Substitutions in a minibinder designed against a Jannaschia DUF2383 protein

Target, a DUF2383 domain-containing protein from an unclassified Jannaschia (possibly a single domain): MATPAVSALHSVNSAINDVLSGYETLKDRAQSEILGIARDLDALHRQHAAAIQARLAAHGEATDDGSVRGTVNKAATTLRDWVGSLDADALSFVRMGEEMLLGVYDSALKNWDAADGPEDRALVAEQHAELDARVKALPKS

Starting binder, 75 residues: DSFSERYAKNLVKFLIKEIKKRYKRAKAAGDKKGMRKARKDFRKLYEDFKGAFDEEFEEYLEREYEEFKEETYND

Folding the sequences together gives this model.
């Protein structure tokens, strides 16, 4: 049975990777302002995922992209095939995905005893605070 | 549902919303090629994702597709 720390790290890692699948399309098609936002969030997510994966590796854990992520990738690929389909709604798409990801961080931290893996919990809490600040700074729709 | 499934469902819902907007813009502009393309894209979306999720989402997807076909049939 996975410890709370390992379970939380896996949950956050999986969610980040799913959100990153959605960003591949935005990086190619967004208007210049939204493109900058998408690039910045994509970079933040990659930085966050790398740190979590390093902690998972320290626990002897492998990361798995499983069959469930295939459905996300299929949906993201479909979005990419529709050239010129993104417009003023790109921001609402970004906000939707980021708020779902914040929810994963919240749930992980709420269920996480501070005595269990305090270094891992601090990392996840720091990432949560950084993401929350970025989402709150997003332009109004 | 797992996070991945919920996120994928929301992606599909977003795609449906975008197709509907594309169709409306094409119709307002008299762009019949754009209208036909939007109908084709919705059909492809339906074919690509039918059976991919739970029964509740399948009913939602089928309802959205049938409604879109009916609303756009004679345009």
């Amino acid at each position: 049975m996975a410890t709370p720390a390992v379970s939380a790290l896996h949950s956050v890692n999986s969610a980040i990777n799913d959100v990153l699948s959605g960003y591949e399309t935005l990086k190619d098609r967004a208007q210049s302002e939204i493109l900058g936002i998408a690039r910045d969030l994509d970079a933040l997510h990659r930085q966050h995922a790398a740190a979590i994966q390093a902690r998972l590796a320290a626990h002897g854990e492998a990361t798995d992209d499983g069959s469930v992520r295939g459905t996300v990738n299929k949906a993201a690929t479909t979005l990419r095939d529709w050239v010129g389909s993104l417009d003023a709604d790109a921001l609402s798409f970004v906000r939707m995905g980021e708020e779902m990801l914040l929810g994963v961080y919240d749930s992980a931290l709420k269920n996480w005893d501070a005595a269990d893996g305090p270094e891992d919990r601090a990392l996840v809490a720091e990432q949560h605070a950084e993401l929350d600040a970025r989402v709150k700074a997003l332009p109004k729709s | 549902d797992s996070f991945s499934e919920r996120y994928a469902k929301n992606l599909v819902k977003f795609l449906i919303k975008e197709i509907k907007k594309r169709y409306k813009r094409a119709k307002a502009a008299g762009d019949k090629k754009g209208m036909r393309k939007a109908r084709k894209d919705f059909r492809k979306l339906y074919e690509d994702f039918k059976g991919a999720f739970d029964e509740e989402f399948e009913e939602y997807l089928e309802r959205e597709y049938e409604e879109f076909k009916e609303e756009t049939y004679n345009d």

The site lay mainly on target helices and was largely nonpolar. The binder's first helix ran along it, with Phe3 and Tyr7 near target Val19 and Met100, Leu11 and Phe14 against target Phe93, and Leu15 and Ile19 against target Trp82. Acidic target residues lay toward either end, Asp18 at one and Asp87 and Asp89 at the other. The binder's second helix added contacts around target Lys74 and Trp82. All structures were computed, and every statement about binding rests on a prediction for the interface, with nothing measured. Each variant was compared with the parent, the best design up to that point.

1. The variant carrying Y7V and L11F ranked lower than the parent, the starting design, and was set aside. Binder Tyr7 had spanned target Asp18, Val19, Val72, Met96, Gly97 and Met100, while Leu11 had touched target Ala75 and Phe93. The variant could not be placed reliably on the target. Valine may have been too short to replace the ring, or phenylalanine too bulky for position 11.

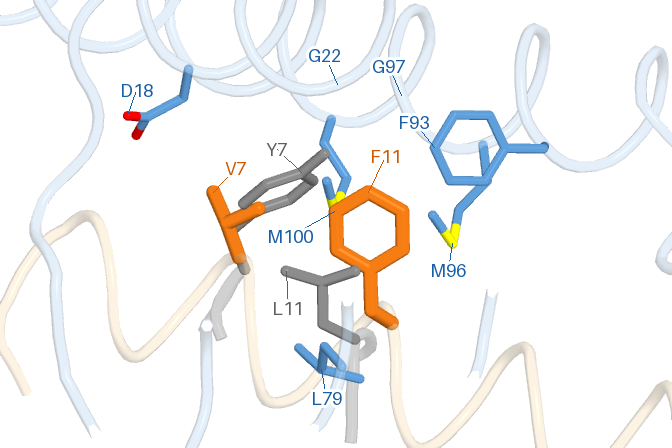
Y7V and L11F near target Asp18, Phe93, Met96 and Met100, with old side chains in gray, new ones in orange and target residues in blue. The close-ups each come from a single predicted structure, whose polar contacts are dashed; the discussion ignores those that don't recur across predictions.

2. Y7L with V12S was predicted to diminish binding greatly, and the parent was retained. Again the model settled on no dependable arrangement. Binder Val12 had only grazed target Ala75, so losing the broad Tyr7 ring was the likelier cause, although the substitutions were not tested separately.

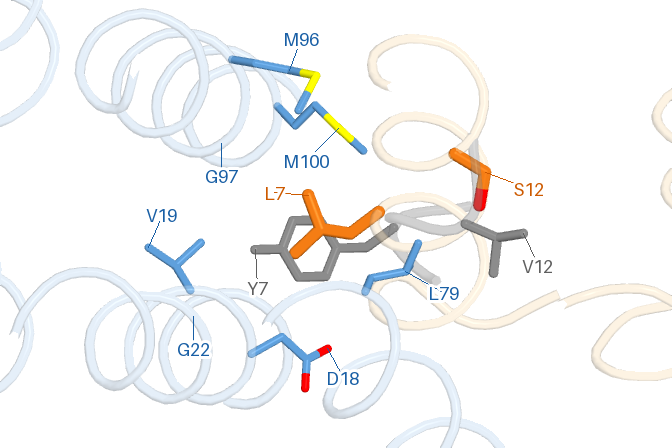
Y7L and V12S, shown with target Asp18, Val19, Leu79 and Met100.

3. E18Q was expected to give a stronger binder and was carried forward. Binder Glu18 had sat against target Asp89, bringing like charges together. Glutamine, similar in size but neutral, lay against target Trp82 and Leu86 instead. Nearby contacts also shifted, with binder Phe3 reaching target Leu101 and Tyr7 trading target Met96 for Phe93. The gain belonged to this one substitution, and relief of charge repulsion was its most plausible source.

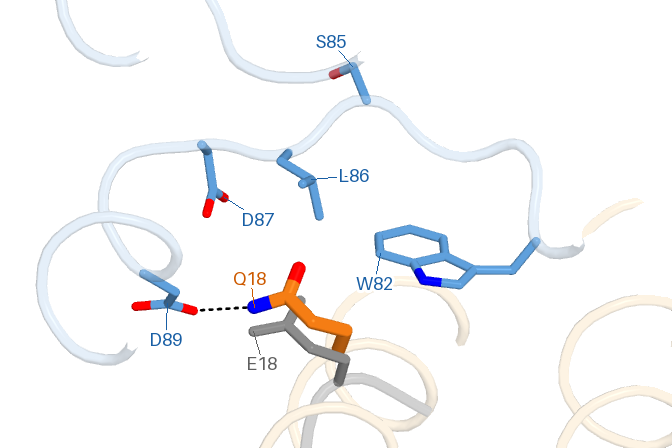
E18Q beside target Trp82, Leu86, Asp87 and Asp89.

4. With F14L and L15T, the variant ranked far higher and became the parent. Binder Phe14 had contacted target Leu86, Asp89, Ala90 and Phe93; leucine kept Asp89 and Phe93 and reached Leu79. Thr15 preserved the contacts of Leu15 with target Leu79 and Trp82 but gave up Thr78. Elsewhere, binder Asn10 met target Phe93, Gln18 moved from target Trp82 to Val83, and Arg22 formed a hydrogen bond to the target backbone at Trp82. The smaller side chains may have let the helix seat better, though neither could be credited alone.

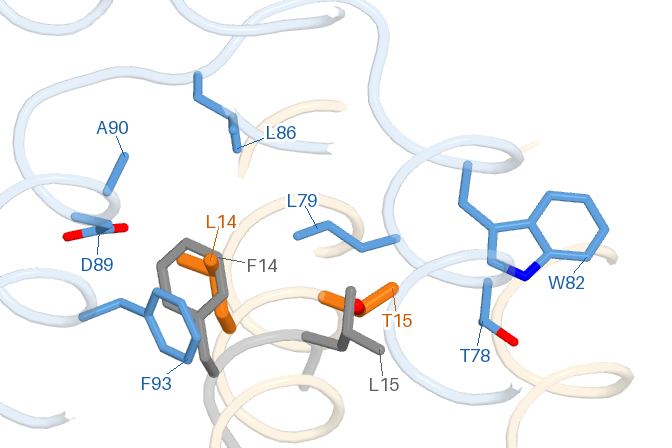
F14L and L15T among target Thr78, Leu79, Trp82, Leu86 and Phe93.

5. L11I and L14F together were expected to make a weaker binder and were not kept. At binder position 11, isoleucine exchanged target Ala76 for Leu79 while keeping Ala75 and Phe93. The restored Phe14 added target Leu86 to the contacts leucine had made. However, binder Tyr7 and Asn10 both left target Phe93, and Tyr7 lost a hydrogen bond to the target backbone at Val19, although it gained Met96 and Met100. The ring or the branched isoleucine may have nudged the helix out of place.

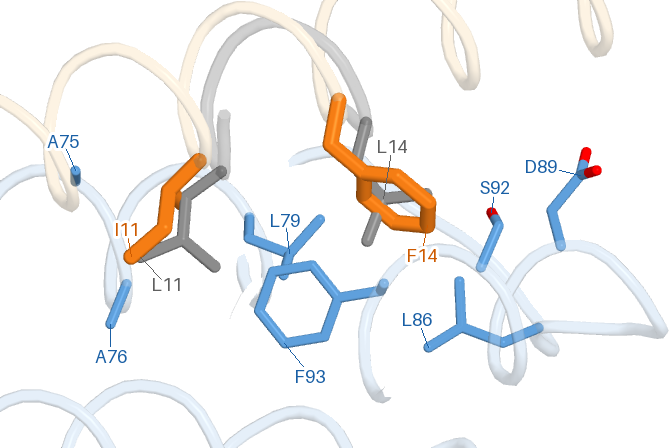
L11I and L14F with target Ala75, Ala76, Leu79, Leu86 and Phe93.

6. The pair F3Y and K17Q ranked far lower, leaving the parent in place. Binder Tyr3 touched the same target residues as Phe3 (Ala15, Asp18, Val19, Met100, Leu101 and Val104), and Gln17, like Lys17, only brushed target Asp89. The contacts therefore did not explain the drop. Burying a hydroxyl in a mostly nonpolar pocket could have been costly, as could removing a positive charge near Asp89.

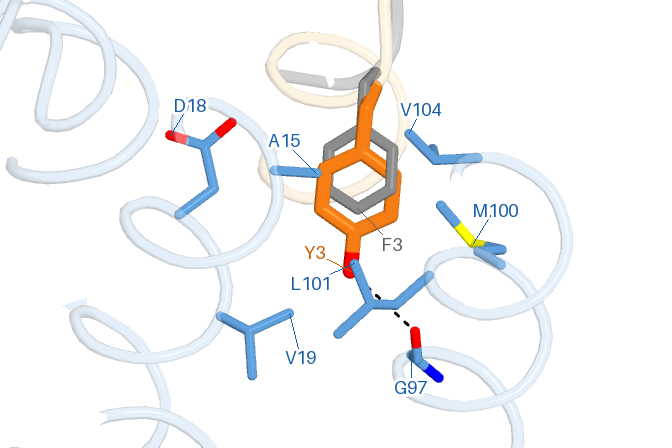
F3Y amid target Ala15, Val19, Met100, Leu101 and Val104.

7. F3R combined with Q18M was predicted to diminish binding sharply and was rejected. No trustworthy complex emerged. Arginine put a charge where binder Phe3 had filled the nonpolar pocket. Methionine could not be expected to reproduce the hydrogen bonds that binder Gln18 made to target Asp87 and Asp89 in this parent. Either change could have contributed.

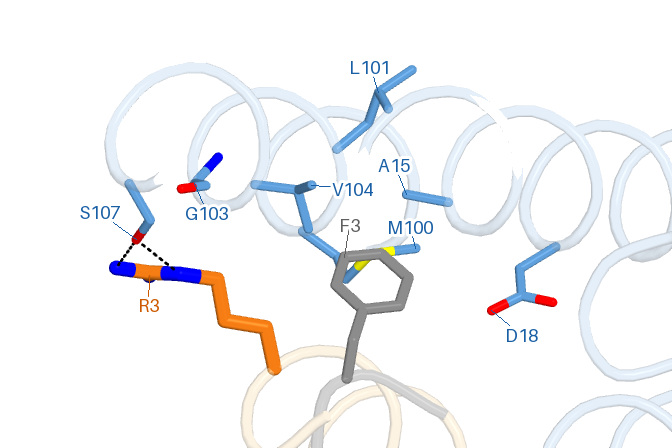
F3R with target Ala15, Asp18, Met100 and Val104.

8. A much weaker binder was expected from F3K and L14Y, so the parent stood. The variant's position on the target was uncertain. Lysine, like arginine, probably suited the pocket around binder Phe3 poorly. Tyrosine also brought a larger, partly polar side chain to where binder Leu14 had met target Leu79, Asp89 and Phe93.

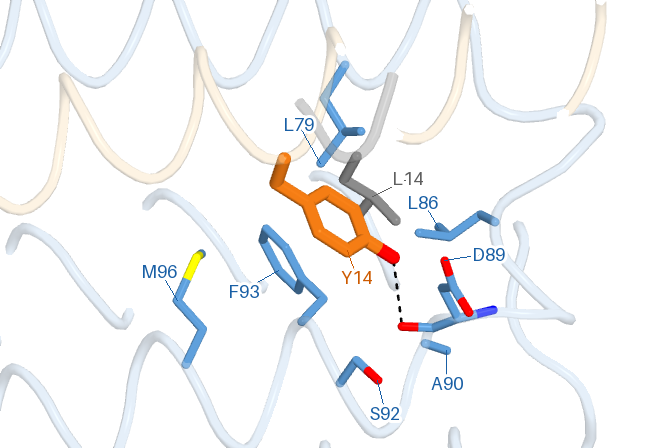
L14Y near target Leu79, Leu86, Asp89 and Phe93.

9. The R6Y and L14W variant ranked far below the parent and was dropped. Binder Tyr6 rested against target Met100, as Arg6 had. Trp14 exchanged target Leu79 for Leu86 and formed a hydrogen bond to target Ser92. Farther along the helix, binder Phe3 lost target Val19 and Leu101, and Tyr7 lost its hydrogen bond to the target backbone. The bulky indole may have made its local contacts at the expense of fit elsewhere.

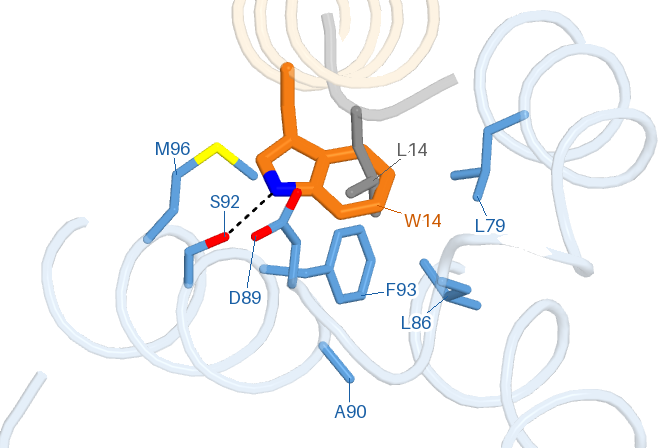
L14W alongside target Leu79, Leu86, Ser92 and Phe93.

10. Y7D and R22P were predicted to diminish binding severely, and neither was retained. The model gave no reliable placement. Aspartate replaced the binder Tyr7 ring with a short, negative side chain near target Asp18, a likely source of repulsion. Proline removed the arginine that had bonded to the target backbone at Trp82, and may also have distorted the binder's first helix.

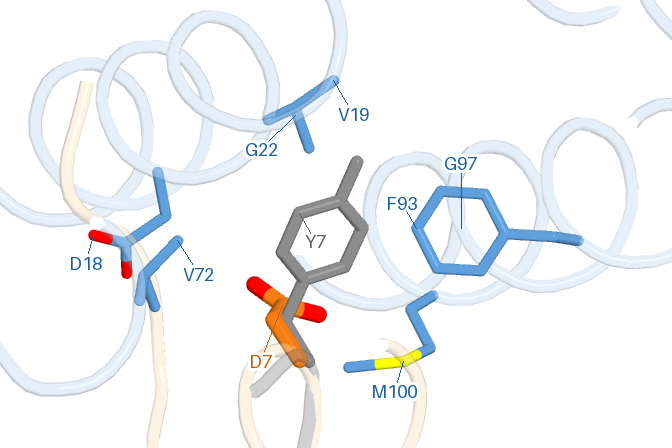
Y7D, with the variant laid onto the parent's pose, near target Asp18, Val19, Val72 and Phe93.

11. D48I ranked about level with the parent, which was kept. In the binder's second helix, Asp48 had shared a backbone hydrogen bond with target Lys74, whereas isoleucine leaned against target Thr78. Small gains and losses followed along the first helix: binder Thr15 reached target Val83, for example, while Leu11 left target Ala75. These changes apparently balanced, suggesting that position 48 tolerated either chemistry.

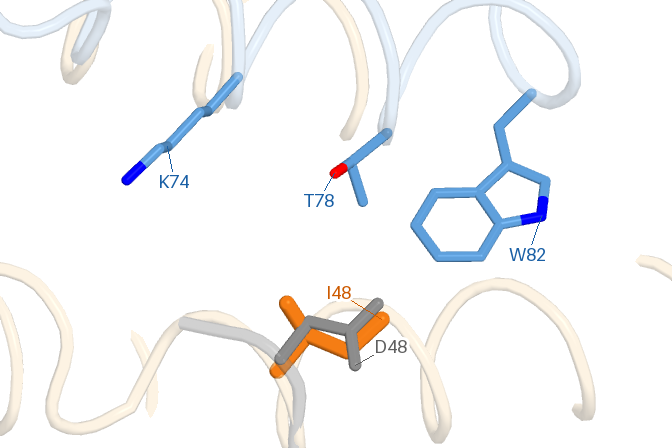
D48I next to target Lys74, Thr78 and Trp82.

12. With Y7N and I19V, the design was expected to be a far weaker binder and was discarded. Its docking was unresolved. Asparagine was neutral but lacked the reach and nonpolar surface of binder Tyr7, and valine shortened the side chain that had met target Trp82. Every replacement of Tyr7 so far had been smaller and nonaromatic, pointing to a need for the ring, although each came with a second substitution.

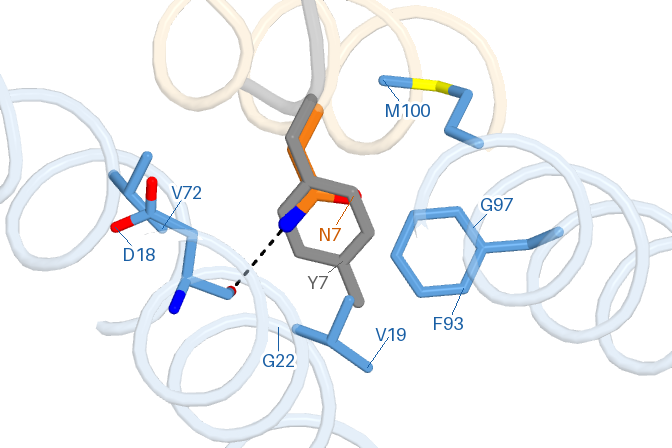
Y7N with target Asp18, Val19, Val72 and Phe93.

13. L14W paired with Q18K ranked far lower, and the parent was unchanged. Binder Trp14 contacted target Val83, Leu86, Ala90 and Phe93, giving up Leu79 and Asp89. Lys18 replaced the contacts of glutamine with a salt bridge to target Asp89 and a hydrogen bond to the target backbone at Ser85. Meanwhile, binder Lys21 lost its salt bridge to target Asp87, and Tyr7 lost its bond to the target backbone. The new charge pair apparently could not offset these losses or the bulk at position 14.

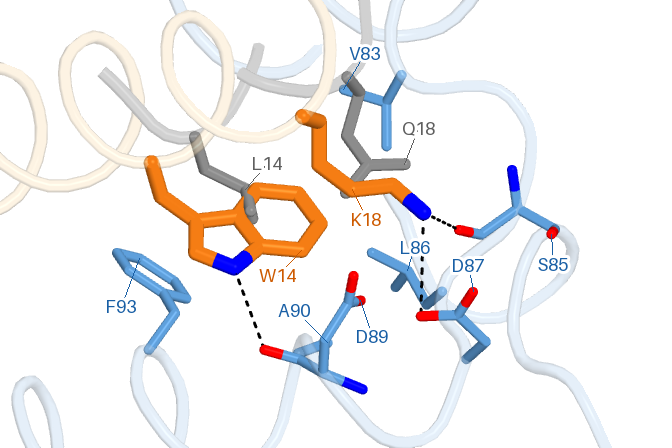
L14W and Q18K among target Val83, Ser85, Leu86, Asp89 and Phe93.

14. N10L and F49Y were predicted to boost binding, and this variant became the parent. Binder Leu10 kept the contacts of asparagine with target Phe93 and Met96 and added Met100, matching a nonpolar side chain to a nonpolar patch. Tyr49 stayed against target Lys74 and Thr78, left Ala75, and gained a hydrogen bond to Thr78. Binder Lys17 reached target Phe93 as Tyr7 and Leu11 withdrew from it. Tyr7 also lost its bond to the target backbone, so that bond appeared dispensable. Either substitution could have supplied the gain.

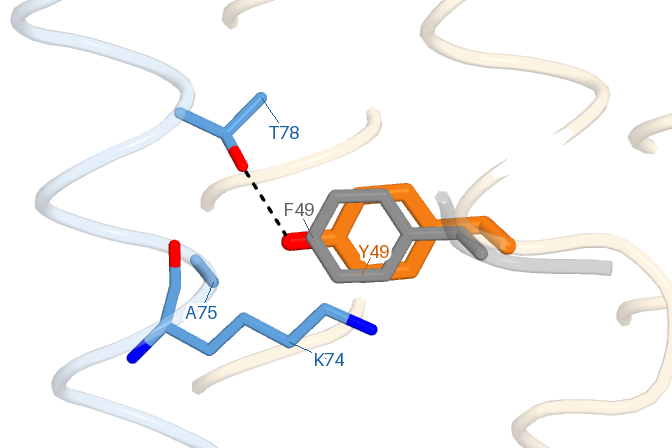
F49Y beside target Lys74, Ala75 and Thr78.

15. The combination of L14W and K21M was expected to yield a much weaker binder and was not adopted. Binder Trp14 retained the contacts of leucine with target Leu79, Leu86, Ala90 and Phe93, and also reached Leu26. Binder Lys21 had formed salt bridges with target Asp87 and Asp89, whereas methionine only skimmed Asp87. Binder Lys17 turned from target Phe93 to pair with Asp89, apparently without compensating. The lost charge, crowding by tryptophan, or both may have been responsible.

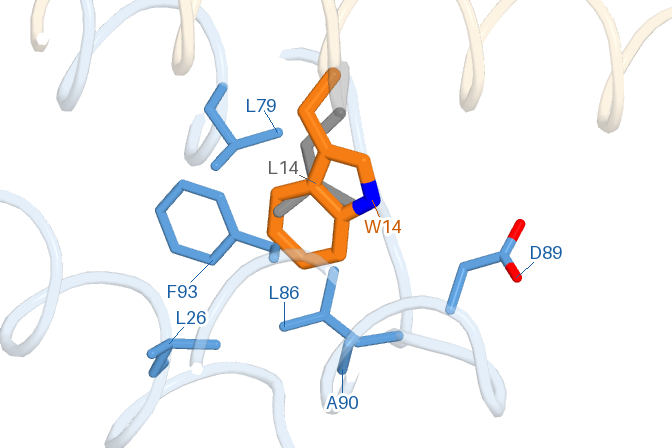
L14W surrounded by target Leu26, Leu79, Leu86, Ala90 and Phe93.

16. F3S with A8E ranked far lower, and the parent was retained. The complex could not be modelled with confidence. Serine would have left the pocket of binder Phe3 largely empty. Glutamate introduced length and charge where the small binder Ala8 had fitted against target Thr71 and Val72.

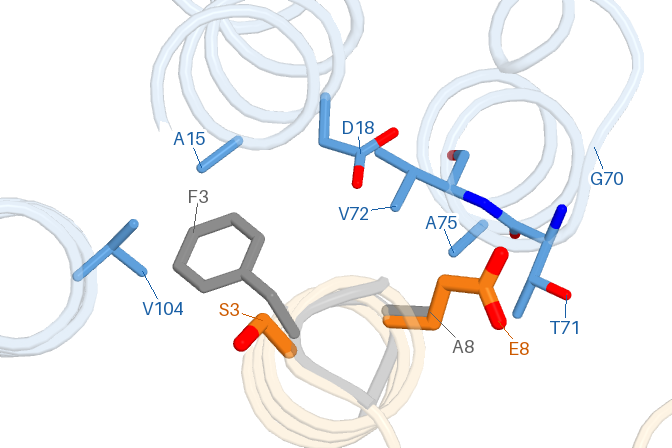
F3S and A8E, with the variant laid onto the parent's pose, near target Ala15, Asp18, Thr71, Val72 and Val104.

The best design overall was variant 14, which carried N10L, F14L, L15T, E18Q and F49Y. It ranked far higher than the starting design, and its interface was predicted with confidence.

Final binder: DSFSERYAKLLVKLTIKQIKKRYKRAKAAGDKKGMRKARKDFRKLYEDYKGAFDEEFEEYLEREYEEFKEETYND

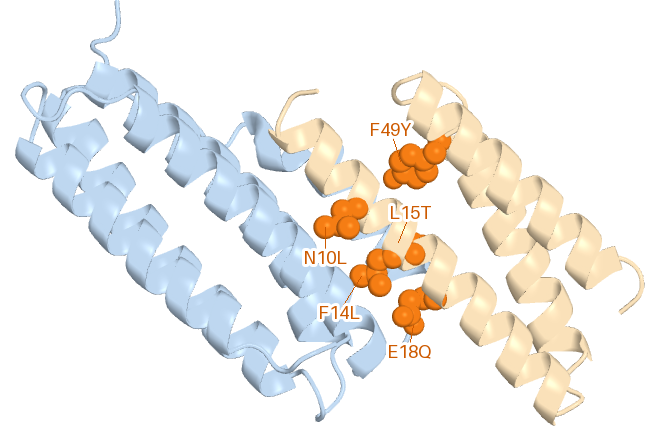
The final complex, with the target in pale blue, the binder in pale orange and side chains that differ from the start as orange spheres.

Taken together, the predictions favored a binder helix with two aromatic anchors: Phe3 in the pocket lined by target Ala15, Val19, Met100, Leu101 and Val104, and Tyr7 across target Asp18, Val19, Val72 and Gly97. The middle of the helix did best with modest side chains, namely Ala8 against target Thr71 and Val72, leucines at 10, 11 and 14 along the surface from target Ala75 to Phe93, and Thr15 beside target Leu79 and Trp82. Near target Asp87 and Asp89, the favored binder residues were neutral Gln18 and positive Lys21. Binder Ile19 and Arg22 engaged target Trp82, and Tyr49 offered a hydrogen bond to target Thr78.

The predictions disfavored polar or charged residues at binder position 3, smaller nonaromatic residues at 7, aromatic bulk at 14 and a negative charge at 18. Only the last of these was isolated by a single substitution; the others were inferred from recurring patterns among paired changes.